# Side-chain replacements in a nanobody designed against a UspA domain protein

The target was a UspA domain protein from Actinomycetota.

Target sequence: MSIVLGYDESPGAQRALAQAVDIARLLGETLVVVYADEPPSRMGEEFTAHTEALAERGRHALSDATAIAQAAGVSVKVELVSERPAQALLDVADRCDARLIVVGTYGESPLRSAILGSTPHKLLHWSSRPVLCVPPPAQEPG

Starting nanobody, numbered sequentially: QVQLVESGGGLVQAGGSLRLSCAASGSIVSTYNMGWYRQAPGKQRELVAAILTNGSTAYADSVKGRFTLSRDNAKNTVYLQMNSLKPEDTAVYYCNVVASRGYWGQGTQVTVSS

Backbone model:
């Protein structure tokens, strides 16, 4: 079985990566890192340039995540998917029979842990698999 | 906006040591997974070492055991201690948040002579 991680450049996704690496290592399971980005709705040269830039960012981010997972002793696979993040995660999780889907939340919103982003919200409604939402840093008793 | 300044590079003989520093703005070092990257002439930039938000470190196989990454959250700085340097380590070294979108400093040149 595998641990599926929704990943991008956001602070929330970076915190999710740290947790997903730890969980995959503890369980001895493969980490599947998914970079998903909805295709642009605009057409023409702007669409082509935007698509190429997004693919380049995805390849870069996945290369970094791969290097980190391998260095931590975790078996890793990567997926660059041109699709909305929640749908991509559901599809990949079904294909690899995932034990768990790991995602971040909106990390820099003023309405921190009380508001889920669209990806975790959709996963909680449509996933038949456990979903781990990694919150912003905890606010300890002060 | 992320601002990162690399320093500490130089010319050193094989077997020598250098310590690189990366001073960052704000609370970036405590908030993000941080990485050191290097780019040798004619090669792509590659991740060399990373320190994750939970404190775990990861190293490329080519440097494991020789390089040590650490961070000082109070100074918002990460360090890369490079020991037992080899000519193959010659590169421009960059510090950045992991999976950064497009901002890279000038880096710091490390040259290891045989």
């Amino acid at each position: 079985m595998s641990i599926v991680l929704g990943y991008d450049e956001s602070p929330g996704a970076q915190r999710a990566l740290a947790q997903a690496v730890d969980i995959a290592r503890l369980l001895g399971e493969t980490l599947v890192v998914v970079y998903a980005d909805e295709p642009p709705s605009r057409m023409g040269e702007e669409f082509t340039a935007h698509t190429e830039a997004l693919a380049e960012r995805g390849r870069h981010a996945l290369s970094d995540a791969t290097a980190i997972a391998q260095a931590a002793g975790v078996s890793v696979k990567v997926e660059l998917v041109s699709e909305r993040p929640a749908q991509a995660l559901l599809d990949v999780a079904d294909r690899c029979d995932a034990r768990l889907i790991v995602v971040g939340t909106y990390g820099e919103s003023p309405l921190r842990s009380a508001i889920l982003g669209s990806t975790p919200h959709k996963l909680l409604h449509w996933s038949s698999r456990p979903v781990l939402c990694v919150p912003p840093p905890a606010q300890e008793p002060g | 906006q992320v601002q990162l300044v690399e320093s500490g590079g130089g010319l050193v003989q094989a077997g020598g040591s250098l310590r690189l520093s990366c001073a960052a703005s704000g609370s970036i070092v405590s908030t993000y997974n941080m990485g050191w990257y290097r780019q040798a002439p004619g090669k792509q930039r590659e991740l060399v070492a990373a320190i994750l938000t939970n404190g775990s470190t990861a190293y490329a196989d080519s440097v494991k055991g020789r390089f040590t990454l650490s961070r000082d959250n109070a100074k918002n700085t990460v360090y890369l201690q490079m020991n037992s340097l080899k000519p193959e380590d010659t590169a421009v070294y960059y510090c950045n948040v992991v999976a950064s979108r497009g901002y890279w400093g000038q880096g710091t040149q490390v040259t290891v002579s045989s």

All structures and binding outcomes here were estimated by computation, and none has been measured.

## Step 1. L52->D

Due to L52->D in CDR2, the predicted interaction was severely undermined. The leucine had rested against the target's A18 and I68, whereas the variant could not be placed reliably. These nonpolar neighbours probably offered a carboxylate no compensation for shedding its water.

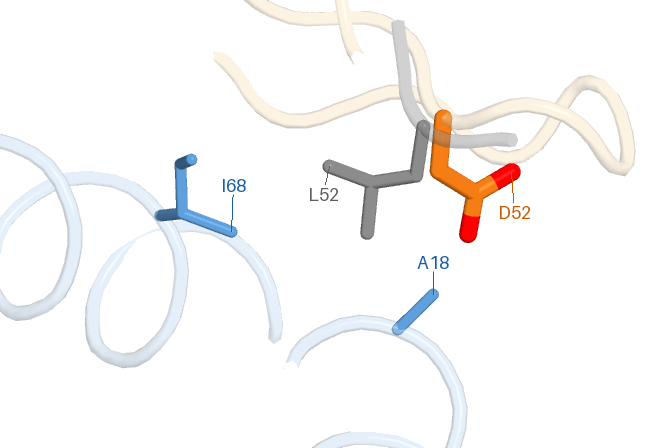
L52->D laid onto the earlier pose, with the old side chain gray, the new one orange and target A18 and I68 blue. Throughout, dashed lines are the polar contacts of just the one model drawn; the text follows the consensus of the predictions, so the two can differ.

## Step 2. N33->V and A58->W

With N33->V in CDR1 and A58->W in CDR2, engagement with the target was expected to be greatly impaired. N33 had hydrogen-bonded with the target's Q14, and A58 had lain against its I68 and A71. No dependable complex emerged. Valine lacks a polar side chain and tryptophan demands space, so either could have been responsible.

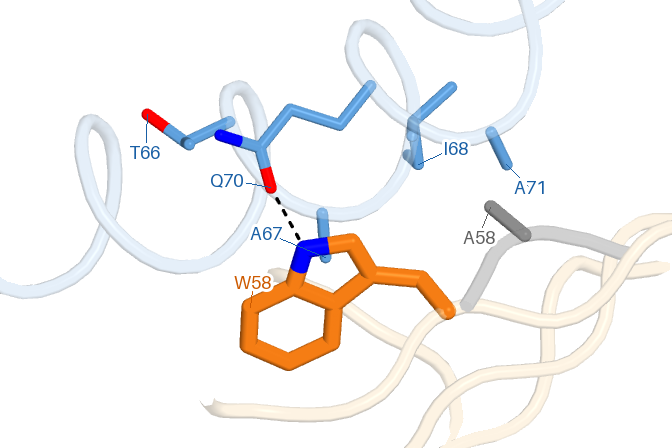
A58->W beside target A67, I68 and A71.

## Step 3. T53->W

The T53->W variant was thought to be less able to bind. This CDR2 threonine had only grazed the target's R15 and A18, and with tryptophan the binding arrangement became uncertain. The large ring may not have fitted beside the helix.

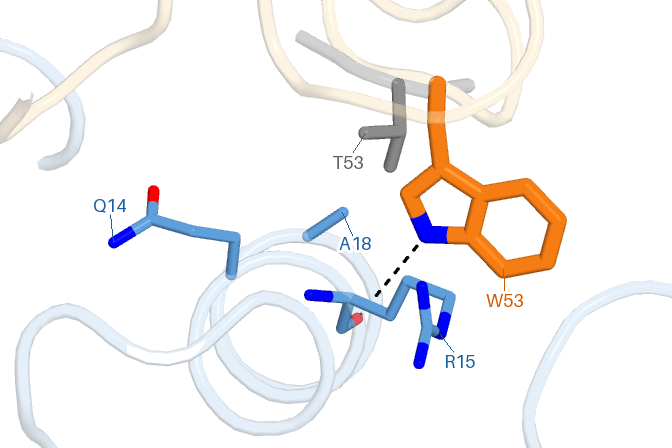
T53->W near target Q14, R15 and A18.

## Step 4. N54->H

The N54->H variant was built from the template, still the starting design, and was predicted to be the weaker binder. In CDR2, N54 had donated a hydrogen bond to the target's D22. Histidine can also donate, but the variant found no convincing placement, perhaps because its ring was too bulky.

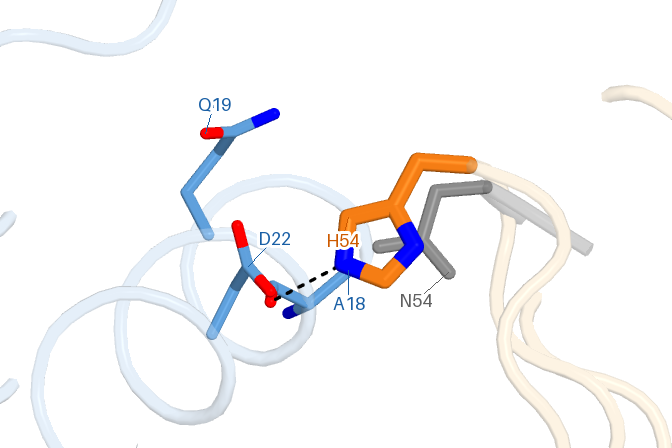
N54->H near target A18, Q19 and D22.

## Step 5. N33->H

Modelled engagement of the target by the N33->H variant waned sharply. The asparagine had nestled against the target's Q14, sharing hydrogen bonds that involved both backbones. With histidine the complex was poorly defined, suggesting that polarity alone could not substitute for the amide's size and geometry.

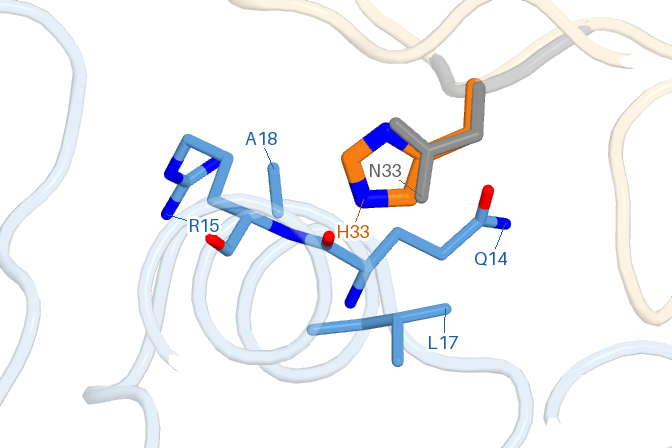
N33->H laid onto the earlier pose, beside target Q14, R15, L17 and A18.

## Step 6. S56->P

Due to S56->P, the computed interaction was undermined. The serine had lain just within reach of the target's D22, and the variant had no trustworthy docked structure. Proline removes both a hydroxyl and a backbone NH, and may also have distorted CDR2.

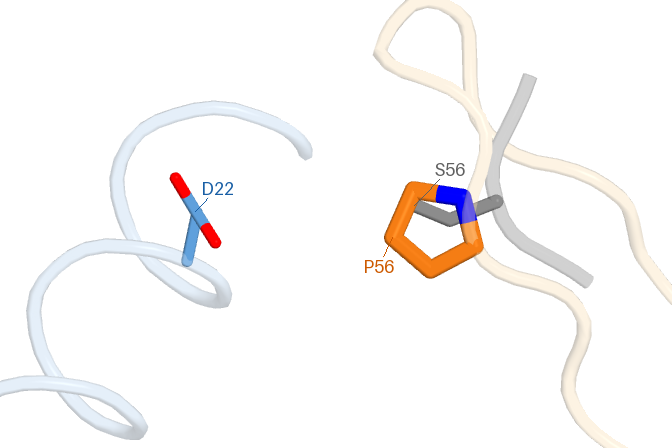
S56->P near target D22.

## Step 7. L52->S and S100->Y

With L52->S in CDR2 and S100->Y in CDR3, engagement was expected to be heavily impaired. L52 had covered the target's A18 and I68, while S100 had merely brushed its H60. The variant's position could not be established. Losing leucine's nonpolar surface was a plausible cause, as in step 1, but the tyrosine could have contributed.

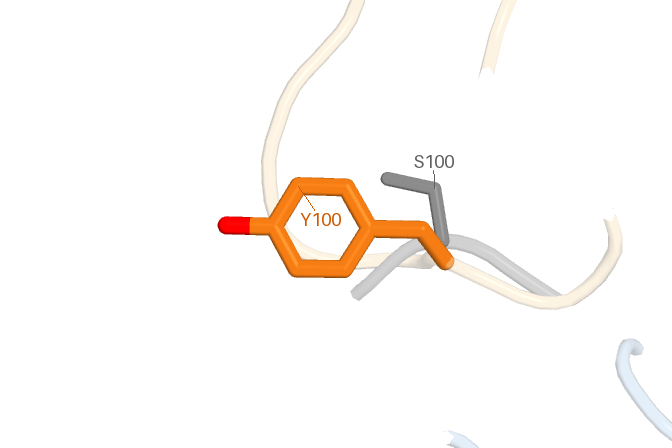
S100->Y laid onto the earlier pose, with no target residue close enough to be drawn.

## Step 8. N54->S

The N54->S variant was thought to be far better able to bind, and became the template. Serine kept the hydrogen bond to the target's D22. Elsewhere, the binder's N33 gained a hydrogen bond to target Q14, and its L52 reached target V21. The shorter donor probably let CDR2 settle more snugly against the helix.

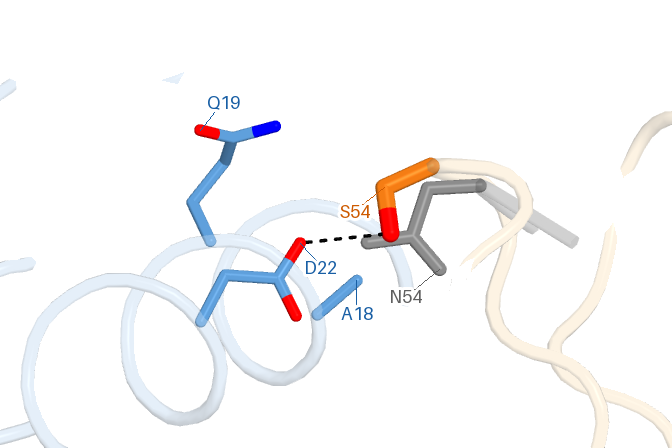
N54->S near target A18, Q19 and D22.

## Step 9. S54->R

Built from the new template, the S54->R variant was predicted to be much the weaker binder. The serine's hydrogen bond to target D22 gave way to an unresolved binding mode. Although arginine could in principle pair with aspartate, it was probably too long for this site.

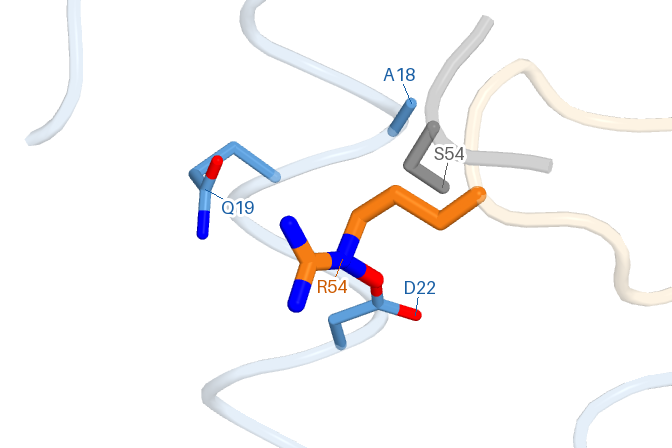
S54->R near target A18, Q19 and D22.

## Step 10. T31->I

Modelled engagement by the T31->I variant persisted essentially unchanged, and the template was kept. In CDR1, threonine had skimmed the target's Q14 and P137, whereas isoleucine leaned on P137 and Q139. Extra contact with this stretch near the target's C-terminus apparently counted for little.

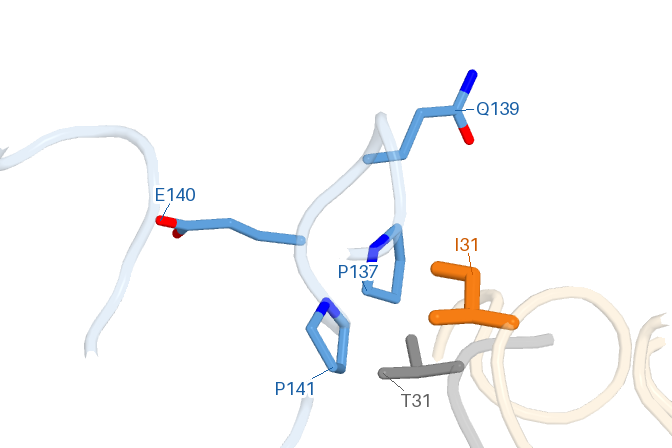
T31->I beside target P137, Q139 and E140.

## Step 11. A58->H

Due to A58->H, the predicted interaction was badly undermined. Like alanine, histidine sat against the target's A71 and A72, and the binder's A99 even gained contact with target Y7. The contacts therefore did not explain the loss, although a larger, polar ring may have suited this nonpolar patch poorly.

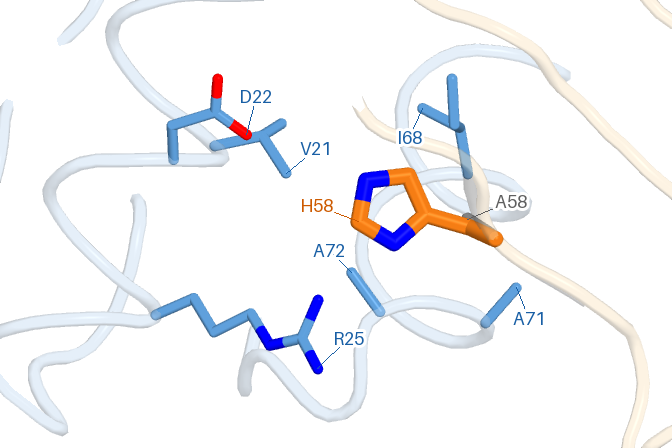
A58->H among target R25, I68, A71 and A72.

## Step 12. V98->G and R101->S

With V98->G and R101->S in CDR3, engagement was expected to be enhanced, and both replacements entered the template. V98 had touched the target's D64 and I68 and hydrogen-bonded through its backbone to Q14, which glycine only grazed. Position 101 exchanged a faint contact with target H60 for faint ones with E9 and D64.

Target D64 lost hydrogen bonds from the binder's Y37 and A99 backbone, but gained one from the S100 backbone and a close contact with A99. The binder's Y32 left target Q14, while its Y59 formed a backbone-to-backbone hydrogen bond with target A71. Smaller side chains may have allowed CDR3 to reseat, but neither replacement was tested alone.

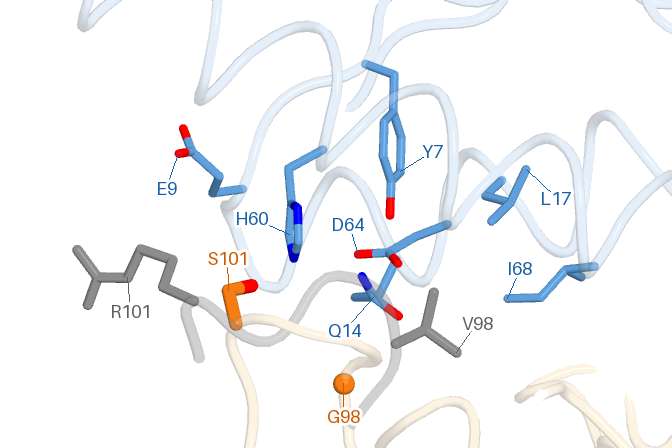
V98->G and R101->S near target E9, Q14, H60, D64 and I68.

## Step 13. S30->N

The S30->N variant was thought to be better able to bind, and was carried forward. In CDR1, serine had scarcely met the target's R15, whereas asparagine formed a hydrogen bond to it. Because this bond came from the binder's backbone, the side chain may have acted indirectly, by adjusting the loop's shape.

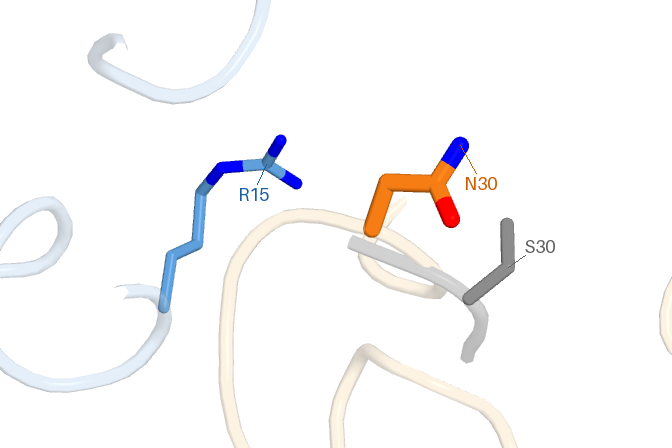
S30->N beside target R15.

## Step 14. S100->G

Compared with the template, the S100->G variant was predicted to be the weaker binder by a wide margin. Serine had by now been holding the target's D64 through both backbone and side-chain hydrogen bonds, and glycine kept neither. The bond between binder Y59 and target A71 also disappeared. The hydroxyl probably helped anchor a loop that glycine made more flexible.

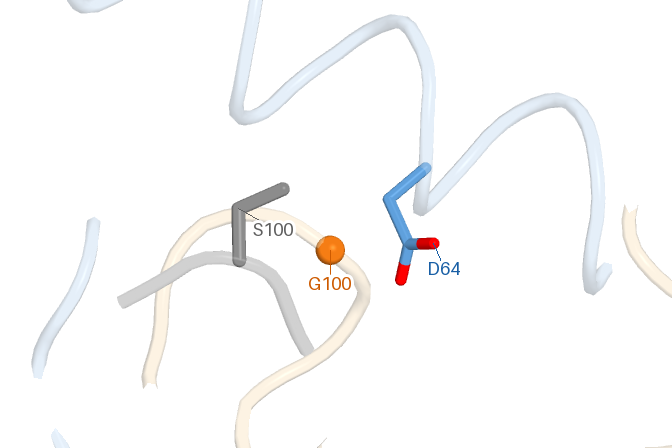
S100->G beside target D64.

## Step 15. A99->R

Modelled engagement by the A99->R variant waned. In CDR3, alanine had fitted against the target's D64, but arginine made only glancing contacts with E9, Q14 and D64. The binder's S100 lost both hydrogen bonds to D64, and its S101 lost contact with E9. Despite the acidic surroundings, the long cation seemed to dislodge its neighbours.

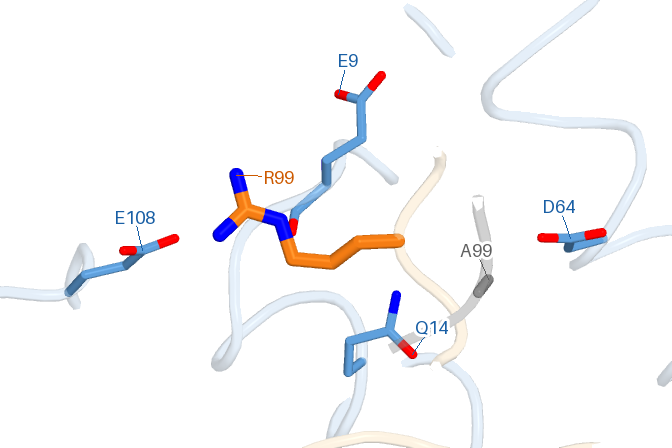
A99->R near target E9, Q14, D64 and E108.

## Step 16. S54->W

Due to S54->W, the computed interaction was strongly undermined. Tryptophan spread over the target's R15, A18 and Q19, but gave up the serine's hydrogen bond to D22. Together with the histidine and arginine variants, this suggested that a compact donor mattered more here than added surface.

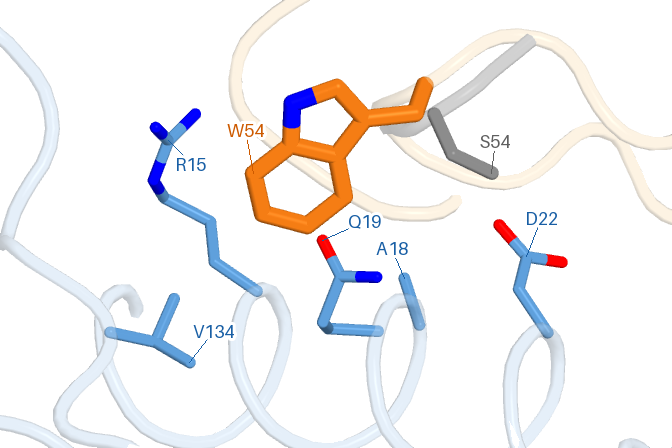
S54->W beside target R15, A18, Q19 and D22.

## The resulting design and what the predictions favored

The best design combined S30->N, N54->S, V98->G and R101->S. Its interface was modelled with confidence, and it was predicted to bind far better than the starting nanobody.

Final sequence: QVQLVESGGGLVQAGGSLRLSCAASGSIVNTYNMGWYRQAPGKQRELVAAILTSGSTAYADSVKGRFTLSRDNAKNTVYLQMNSLKPEDTAVYYCNVGASSGYWGQGTQVTVSS

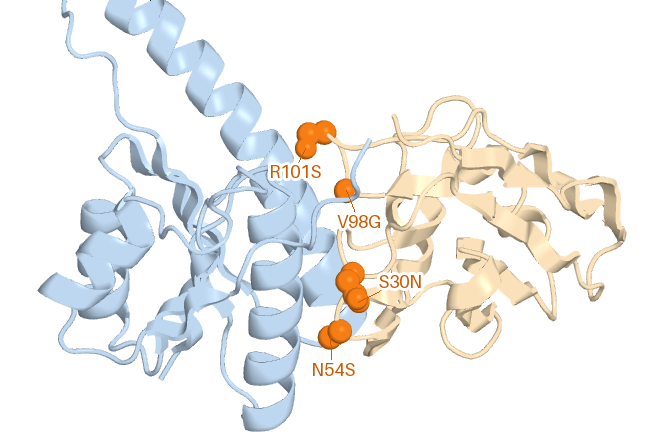
The whole final complex, with the target pale blue, the binder pale orange and side chains that differ from the start as orange spheres.

Against this largely helical surface, the predictions favored compact hydrogen-bonding residues around a nonpolar patch. Target D22 was held by the binder's S54 and S56, target D64 by S100, and target Q14 by N33, while the backbone of binder N30 reached target R15. The nonpolar contacts favored leucine at binder position 52, over target A18 and V21, and alanine at 58, against target A71 and A72. The binder's framework L47 covered target A67 and I68, though it was never varied.

In CDR3, the predictions preferred small residues, with alanine at 99 and, as a pair, glycine at 98 and serine at 101. Binder position 31 tolerated either threonine or isoleucine. They argued against a negative charge at 52, the bulky rings tried at 33, 53, 54 and 58, proline at 56 and glycine at 100. They also disfavored arginine at 54 or 99, even with acidic target residues close by.